The binder covers a stretch of β-strands on the target, where exposed leucine, isoleucine and phenylalanine side chains lie among charged ones. The target is a protein from Alphaproteobacteria annotated as a Tat (twin-arginine translocation) pathway signal sequence, and the binder is an 87-residue minibinder.

Target sequence: MMPKFLTAMAVATVTTLGSSAAFAQDGGFGLELNNAREAENGCRMTYVARNGTGTDLSAISFEVAVFDAEDIVSRLLILEFGALTNGRTKVVQFDLADQPCEGISRLLVNSVSECSAAEGEAPDCMAVLNASSRTDIGFGL

Starting binder sequence: MDLEIDLPDPSGNVLRVRARSAEDAAQPAFRNPRLADVLRQFLNSDDGADQSSVLIEIQQDDDGDFWRVYYFRNGDARAAFLERLRQ

Predicted starting complex, target first:
Amino acid sequence: MMPKFLTAMAVATVTTLGSSAAFAQDGGFGLELNNAREAENGCRMTYVARNGTGTDLSAISFEVAVFDAEDIVSRLLILEFGALTNGRTKVVQFDLADQPCEGISRLLVNSVSECSAAEGEAPDCMAVLNASSRTDIGFGL
Amino acid sequence: MDLEIDLPDPSGNVLRVRARSAEDAAQPAFRNPRLADVLRQFLNSDDGADQSSVLIEIQQDDDGDFWRVYYFRNGDARAAFLERLRQ
Repeated sequence: MMPKFLTAMAVATVTTLGSSAAFAQDGGFGLELNNAREAENGCRMTYVARNGTGTDLSAISFEVAVFDAEDIVSRLLILEFGALTNGRTKVVQFDLADQPCEGISRLLVNSVSECSAAEGEAPDCMAVLNASSRTDIGFGL
Repeated sequence: MDLEIDLPDPSGNVLRVRARSAEDAAQPAFRNPRLADVLRQFLNSDDGADQSSVLIEIQQDDDGDFWRVYYFRNGDARAAFLERLRQ
């Protein structure tokens, strides 16, 4: 007579709920002041623009305020980037006439001048704008 | 409606278009349908050069008149824009 031991199997169901902390989508429209250097016609600014909005843009432009070395608004500019298909990156250079780079303390995106979709509704480009700088010149909202 | 265009230098990179007010000058494409279309064509052109970049500035002259001022990359870029505008 062999005694049978009933081993109670505890089924530990380890449900690892994946953290819902998905990385915030690198949102919308990325605009980086990548370089600023002196050029013949003033400060040459190089911008890297990335369209991550999910919408093909037929036109995208920004109103940008220039702050001088005394932190006073000296100019309001419209930077025209043209069309930019969703998922694409464009590099655009602008020469800021009569303005040395050292005289600029920061740049501020004051508004979206135009954000037009190729088809359908345009996104809220201001709400999804991520402005940054790799230079000593500040660039933001 | 006639565009009032000023070319400060015959071969330069600057084009000025008179506006009725600062707000009018700031409007995308300056509310002239032809000018808006030409600007879009120019900015999206595949001419193979960095000639399509455009910086725009609103200026007021000594008489108090407002201008939408276009800064092209160079005089050749301005000339290409004007040629499109004539078509």

All structures and binding outcomes described here come from computation, not from experiment. Target residues are labelled as such, and all others belong to the binder. In the starting model, the binder's third strand pairs with the target strand around target Ile78, with further contacts from its second helix and the loop before the third strand.

## Mutant 1: E57R

Glu57, in the third strand, forms a salt bridge with target Arg75 and rests against target Leu77. E57R is predicted to hurt binding severely. No reliable placement of the binder emerges, probably because the edit turns attraction to target Arg75 into repulsion. The starting design is retained.

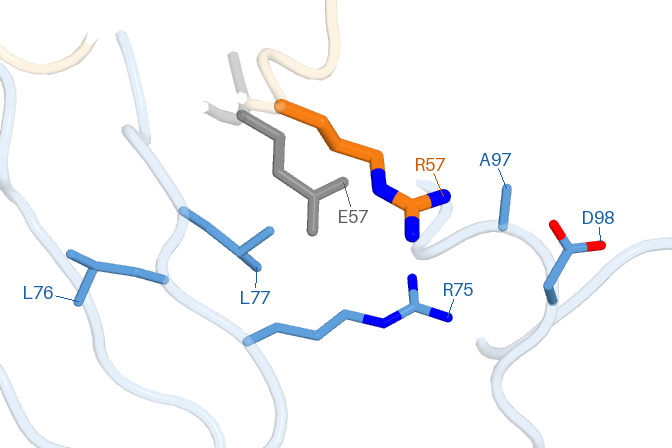
E57R with target Arg75, Leu76, Leu77, Ala97 and Asp98; in close-ups the old side chain is gray, the new one orange and target residues blue. Each close-up shows one of several predicted models, with close polar atoms joined by dashes; the discussion ignores those that don't recur across predictions.

## Mutant 2: I56V

Ile56 shares a backbone hydrogen bond with target Ile78 and touches target Ile78 and Glu80. In the I56V mutant, the modelled interaction is essentially preserved. Valine, one carbon smaller, gives up target Glu80 but keeps both contacts with target Ile78, suggesting that the extra carbon is dispensable. The edit is not adopted.

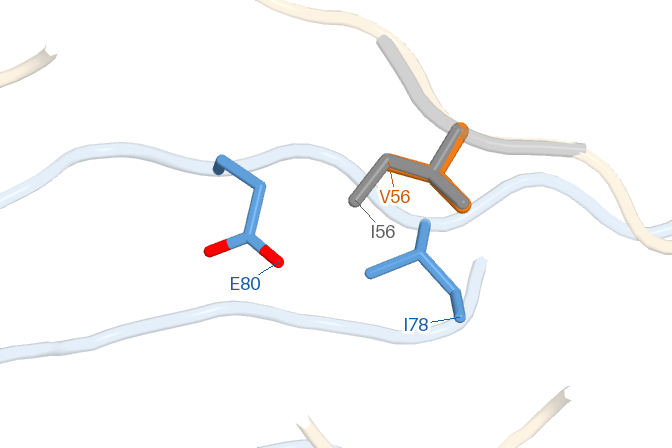
I56V with target Ile78 and Glu80.

## Mutant 3: L43R/V54H/E57L

Leu43, in the second helix, lies against target Glu80 and Gly82. Loop residue Val54 pairs with the backbone of target Glu80, and Glu57 bridges to target Arg75. The computed verdict on L43R/V54H/E57L is strongly destabilizing for binding, and the edits are dropped. The binder cannot be positioned with confidence. Loss of the salt bridge is a plausible cause, but the three effects cannot be separated.

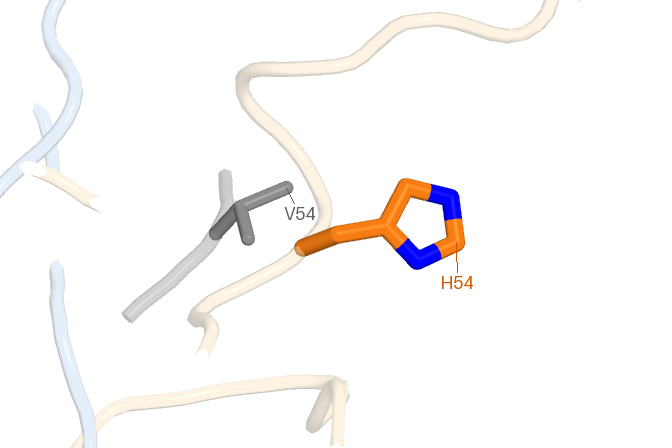
V54H, with the mutant laid onto the earlier design's pose and no target residue close enough to draw.

## Mutant 4: S53R

Ser53, in the loop before the third strand, hydrogen-bonds to the backbone of target Gln93. Introducing S53R gives tighter predicted binding, and this becomes the best design so far.

Arg53 lies against target Val92, though near the like charge of target Lys90. Elsewhere, Ile58 gains a backbone hydrogen bond with target Leu76, the Ala26 backbone bonds to target Ser113, and Glu57 packs against target Arg75. Asn44 and Val54 lose their hydrogen bonds to the target, and Leu55 leaves target Leu79. The benefit may come from this shift in strand pairing as much as from the arginine's own contacts.

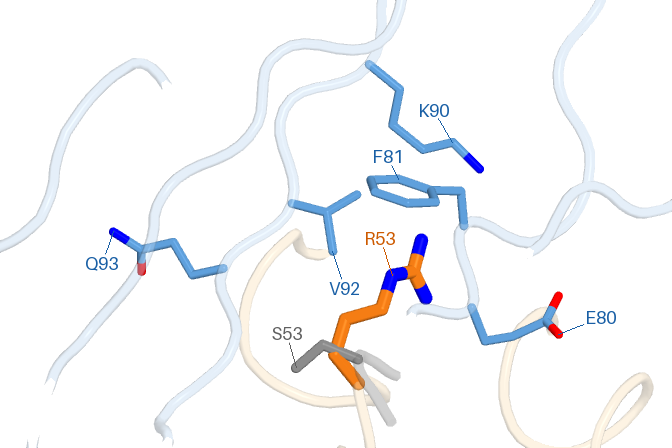
S53R with target Glu80, Phe81, Lys90, Val92 and Gln93.

## Mutant 5: A22L

Ala22, in the first helix, has no consistent contact with the target. A22L appears binding-neutral in the model. Leucine finds no partner either, and the hydrogen bond from Ala26 to target Ser113 disappears at little apparent cost. Alanine stays.

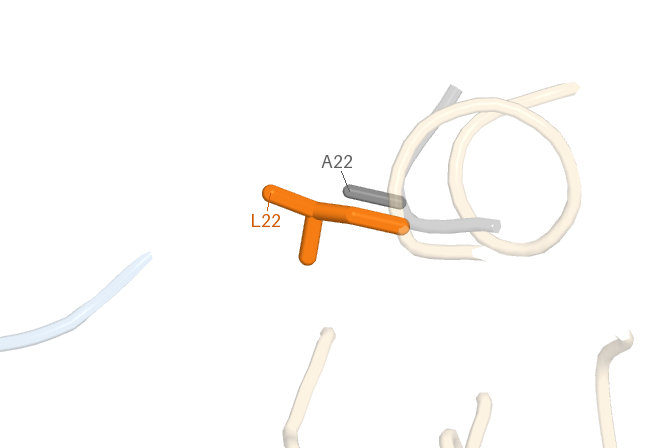
A22L, with no target residue close enough to draw.

## Mutant 6: P28S

Pro28, in the loop after the first helix, only grazes target Ser113. In the P28S mutant, predicted binding is about the same as in the best design so far. Serine settles against target Glu114, a contact that seems to bring no net benefit, and the edit is set aside.

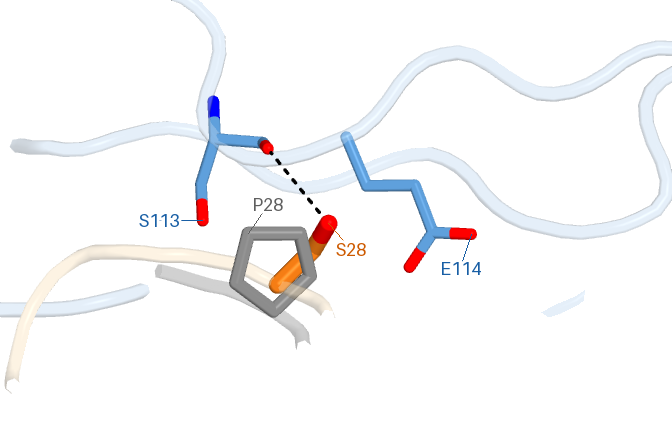
P28S with target Ser113 and Glu114.

## Mutant 7: I58F

Ile58, in the third strand, pairs with the backbone of target Leu76 and packs against target Leu76 and Ile78. I58F is computed to be strongly destabilizing for binding and is rejected. Phenylalanine loses the backbone bond and merely brushes target Leu76. Its rigid ring probably fits poorly where the strands meet, so hydrophobicity alone does not seem sufficient.

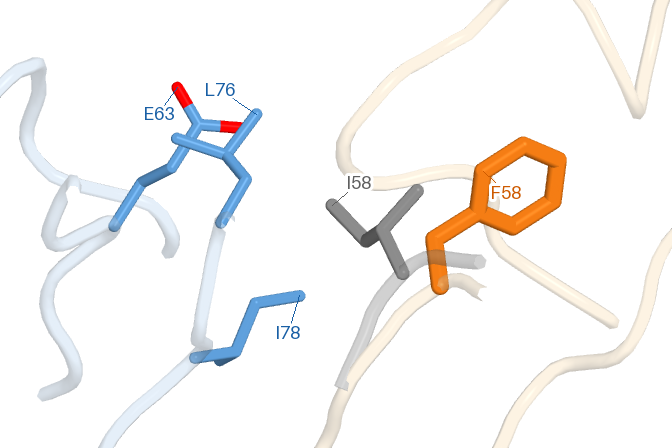
I58F with target Glu63, Leu76 and Ile78.

## Mutant 8: Q27R/I56V/Y71H

Loop residue Gln27 has no stable target contact, Ile56 pairs with target Ile78, and Tyr71, in the fourth strand, skims target Arg75 and Ala97. With Q27R/I56V/Y71H, binding is expected to tighten, and all three edits are carried forward.

Arg27 hydrogen-bonds to the backbone of target Val112 and rests on target Ser113. Val56 keeps the contacts with target Ile78, while His71 makes no lasting contact. Arg68 gains a salt bridge with target Glu80, which Leu43 no longer touches. Since I56V alone is neutral in the starting design, the new polar contacts are a reasonable explanation, but no single edit can be credited.

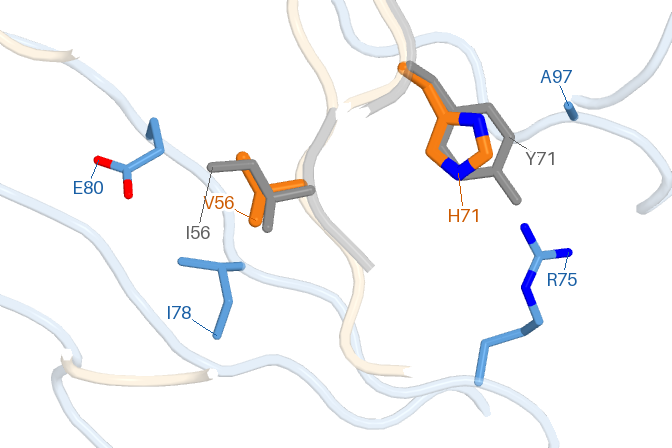
I56V and Y71H with target Arg75, Ile78, Glu80 and Ala97.

## Mutant 9: A26N

Ala26, at the end of the first helix, hydrogen-bonds through its backbone to target Ser113. A26N seems neutral for predicted binding and is not kept. Asparagine also bonds to target Ser113 and reaches target Glu63. These contacts may be offset as Arg53 approaches target Lys90 and Glu57 loses packing against target Arg75.

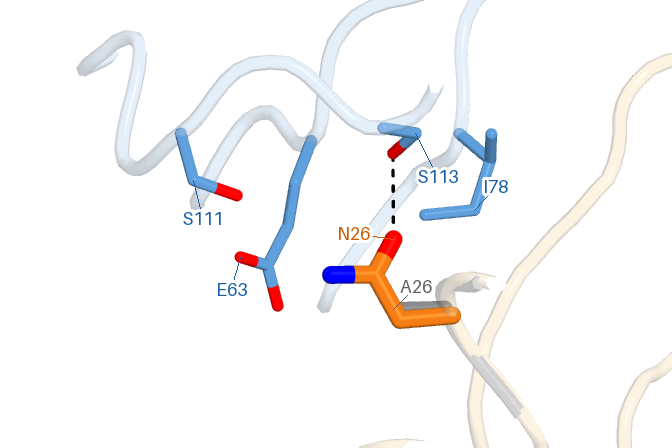
A26N with target Glu63, Ile78, Ser111 and Ser113.

## Mutant 10: L39E

Leu39, in the second helix, leans on target Glu80. In the L39E mutant, the modelled interaction is weakened, so leucine is retained. Glu39 holds no steady contact, and Arg27 loses target Val112 and Ser113. Repulsion between the two carboxylates likely shifts the binder, and a new backbone bond from Arg53 to target Gln93 does not appear to compensate.

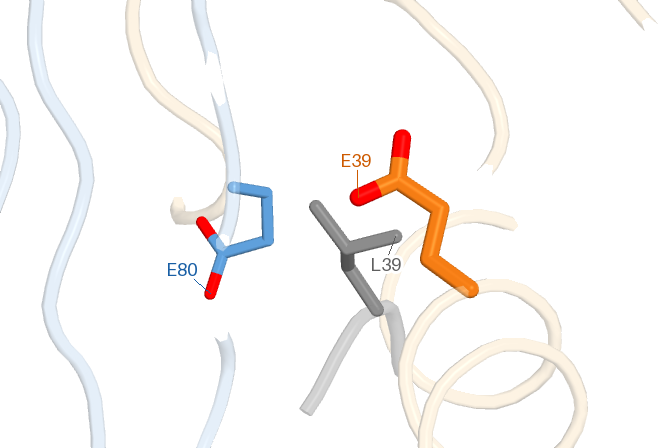
L39E with target Glu80.

## Mutant 11: E57P

In the best design so far, Glu57 packs against target Arg75 and Leu77 and keeps its salt bridge to the former. The prediction for E57P is a large destabilization of the complex, and the edit is discarded. No dependable binding mode is found. Proline removes the charge, lacks a backbone amide hydrogen and distorts strands, any of which could contribute.

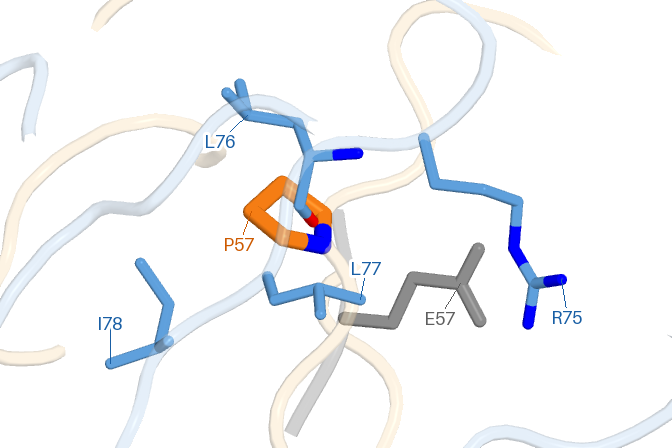
E57P, laid onto the earlier design's pose, with target Arg75, Leu76, Leu77 and Ile78.

## Mutant 12: R27Y

Arg27 bonds to the backbone of target Val112 and lies against target Ser113. Introducing R27Y gives looser predicted binding, so arginine stays. Tyrosine hydrogen-bonds to target Ser111 and touches target Ser111 and Ser113, while Ala29 meets target Glu114. These contacts do not explain the decline, although a flexible, positive side chain may better suit a region bordered by target glutamates.

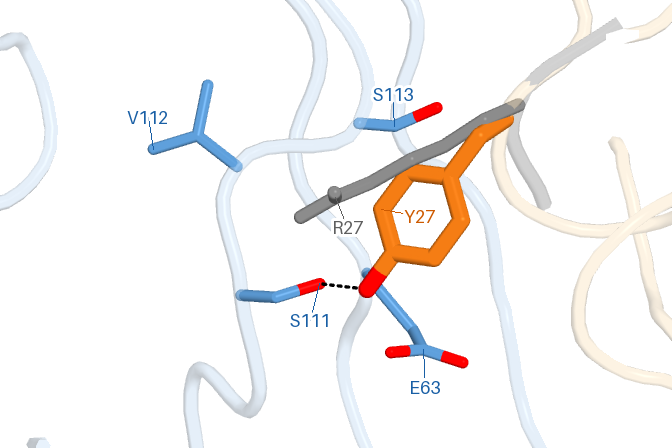
R27Y with target Glu63, Ser111, Val112 and Ser113.

## Mutant 13: R31I

Arg31 sits in a loop and has no persistent target contact. R31I is predicted to help binding and joins the best design so far. Isoleucine does not engage the target either, and Arg27 trades its hydrogen bond to the backbone of target Val112 for one to that of target Ser113. The contacts offer no clear reason for the gain; an indirect effect on loop shape is possible.

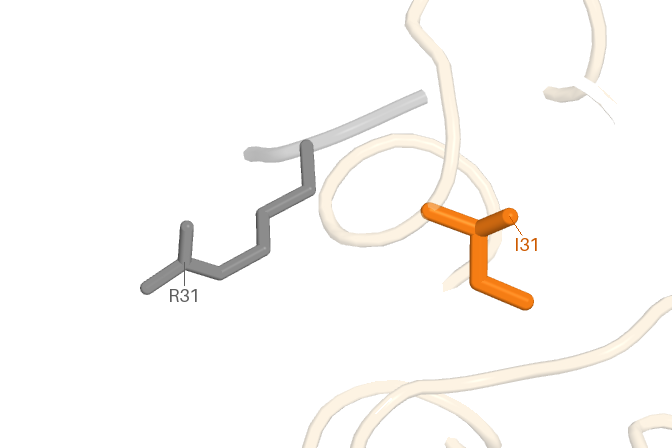
R31I, with the old binder laid onto the new pose and no target residue close enough to draw.

## Mutant 14: P28N

Pro28 now makes only glancing contact with target Glu80. In the P28N mutant, the computed interaction is greatly weakened, and proline is kept. Asparagine makes the same marginal contact, while Glu57 loses packing against target Arg75 and Leu43 meets target Gly82. These small changes leave the drop unexplained. Lost proline rigidity is at most a partial reason, because serine is tolerated here in an earlier design.

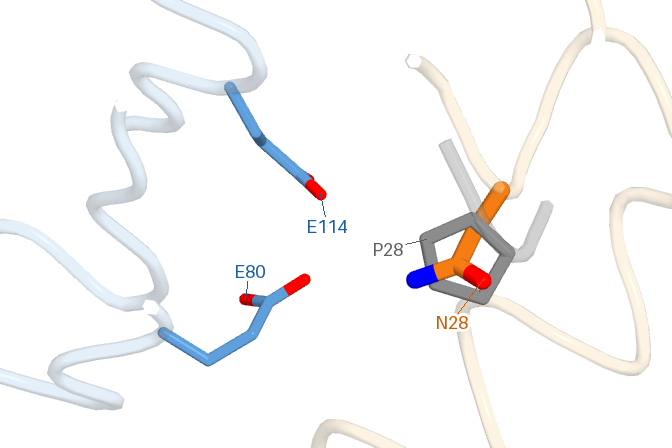
P28N with target Glu80 and Glu114.

## Mutant 15: A26W

Ala26 lies just within reach of target Glu63, Ile78 and Ser113. A26W is modelled as strongly destabilizing for binding and is dropped. Tryptophan packs against target Glu63, Leu76 and Ile78, and His71 and Arg73 gain hydrogen bonds to the target. However, Arg27, Leu39 and Ile58 lose their packing against target Ser113, Glu80 and Leu76, respectively. The large ring seems to win its contacts by displacing more useful ones.

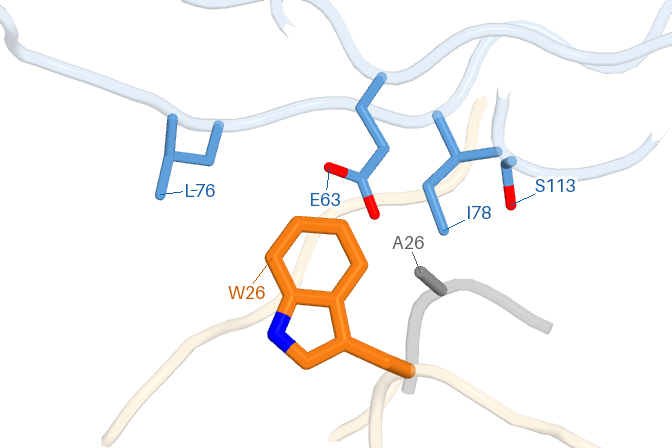
A26W with target Glu63, Leu76, Ile78 and Ser113.

## Mutant 16: R53Y

Arg53 rests on target Val92, close to the positive charge of target Lys90. With R53Y, binding is expected to loosen, and the edit is not adopted. Tyrosine removes the like-charge pairing but lies against target Gln93 instead, and Glu57 loses packing against target Arg75. The arrangement that arginine supports apparently outweighs its electrostatic cost.

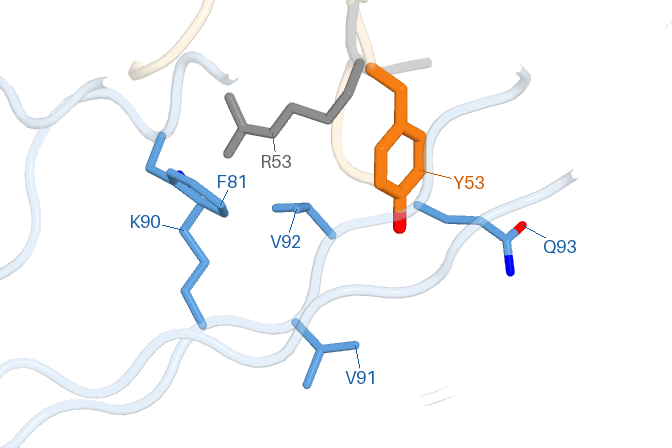
R53Y with target Phe81, Lys90, Val91, Val92 and Gln93.

## Mutant 17: I58G

Ile58 still bonds to the backbone of target Leu76 and covers target Leu76 and Ile78. I58G is predicted to hurt binding severely and is rejected. Glycine scarcely reaches target Leu76, and the backbone bond is lost. As with phenylalanine, packing and pairing fail together, suggesting that a well-fitting side chain holds this end of the strand in place.

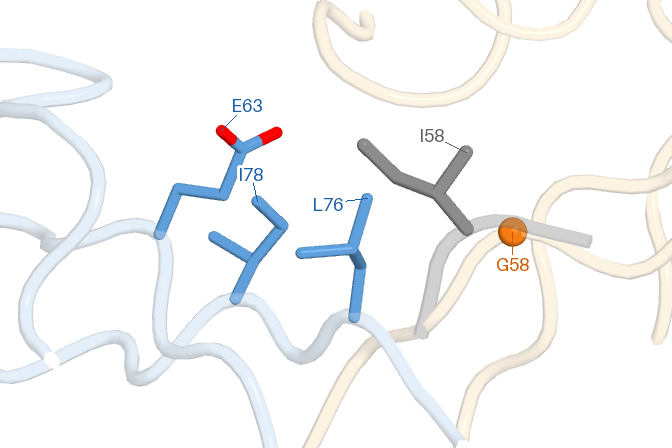
I58G with target Glu63, Leu76 and Ile78.

## Final design and target preferences

The best design overall is mutant 13, which carries Q27R/R31I/S53R/I56V/Y71H. Its predicted binding is far better than that of the starting design, and its interface is modelled with confidence.

Final binder sequence: MDLEIDLPDPSGNVLRVRARSAEDAARPAFINPRLADVLRQFLNSDDGADQSRVLVEIQQDDDGDFWRVYHFRNGDARAAFLERLRQ

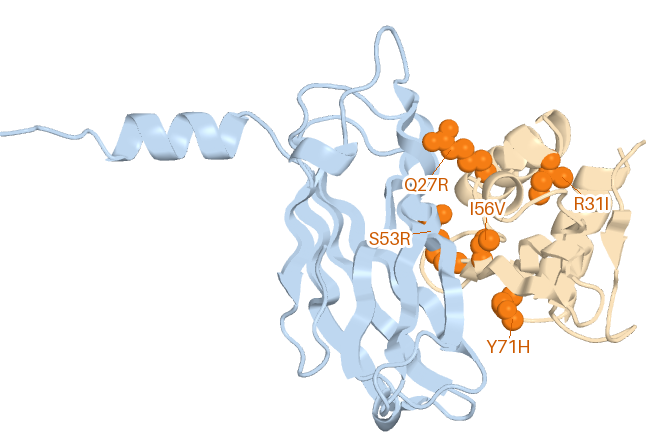
The final complex, with the target pale blue, the binder pale orange and side chains that differ from the start shown as orange spheres.

The predictions favor a binder strand that pairs with the backbone of target Leu76 and Ile78 and carries medium-sized aliphatic side chains. Leu55 covers target Leu77, Phe94 and Leu96, position 56 accepts valine or isoleucine, and position 58 prefers isoleucine to phenylalanine or glycine. Position 57 favors glutamate opposite target Arg75; every mutant that replaces it loses a reliable pose.

Around this strand, the models favor arginine at 53 against target Val92 and at 27 beside target Ser113. Target Glu80 is met by nonpolar Leu39 and positive Arg68. Isoleucine at 31 and proline at 28 suit the final loop, for reasons the contacts do not reveal.

The predictions argue against a positive charge or proline at 57, a negative charge at 39 and asparagine at 28. They also disfavor the aromatic replacements tried at 26, 27, 53 and 58, even where the ring makes new contacts of its own.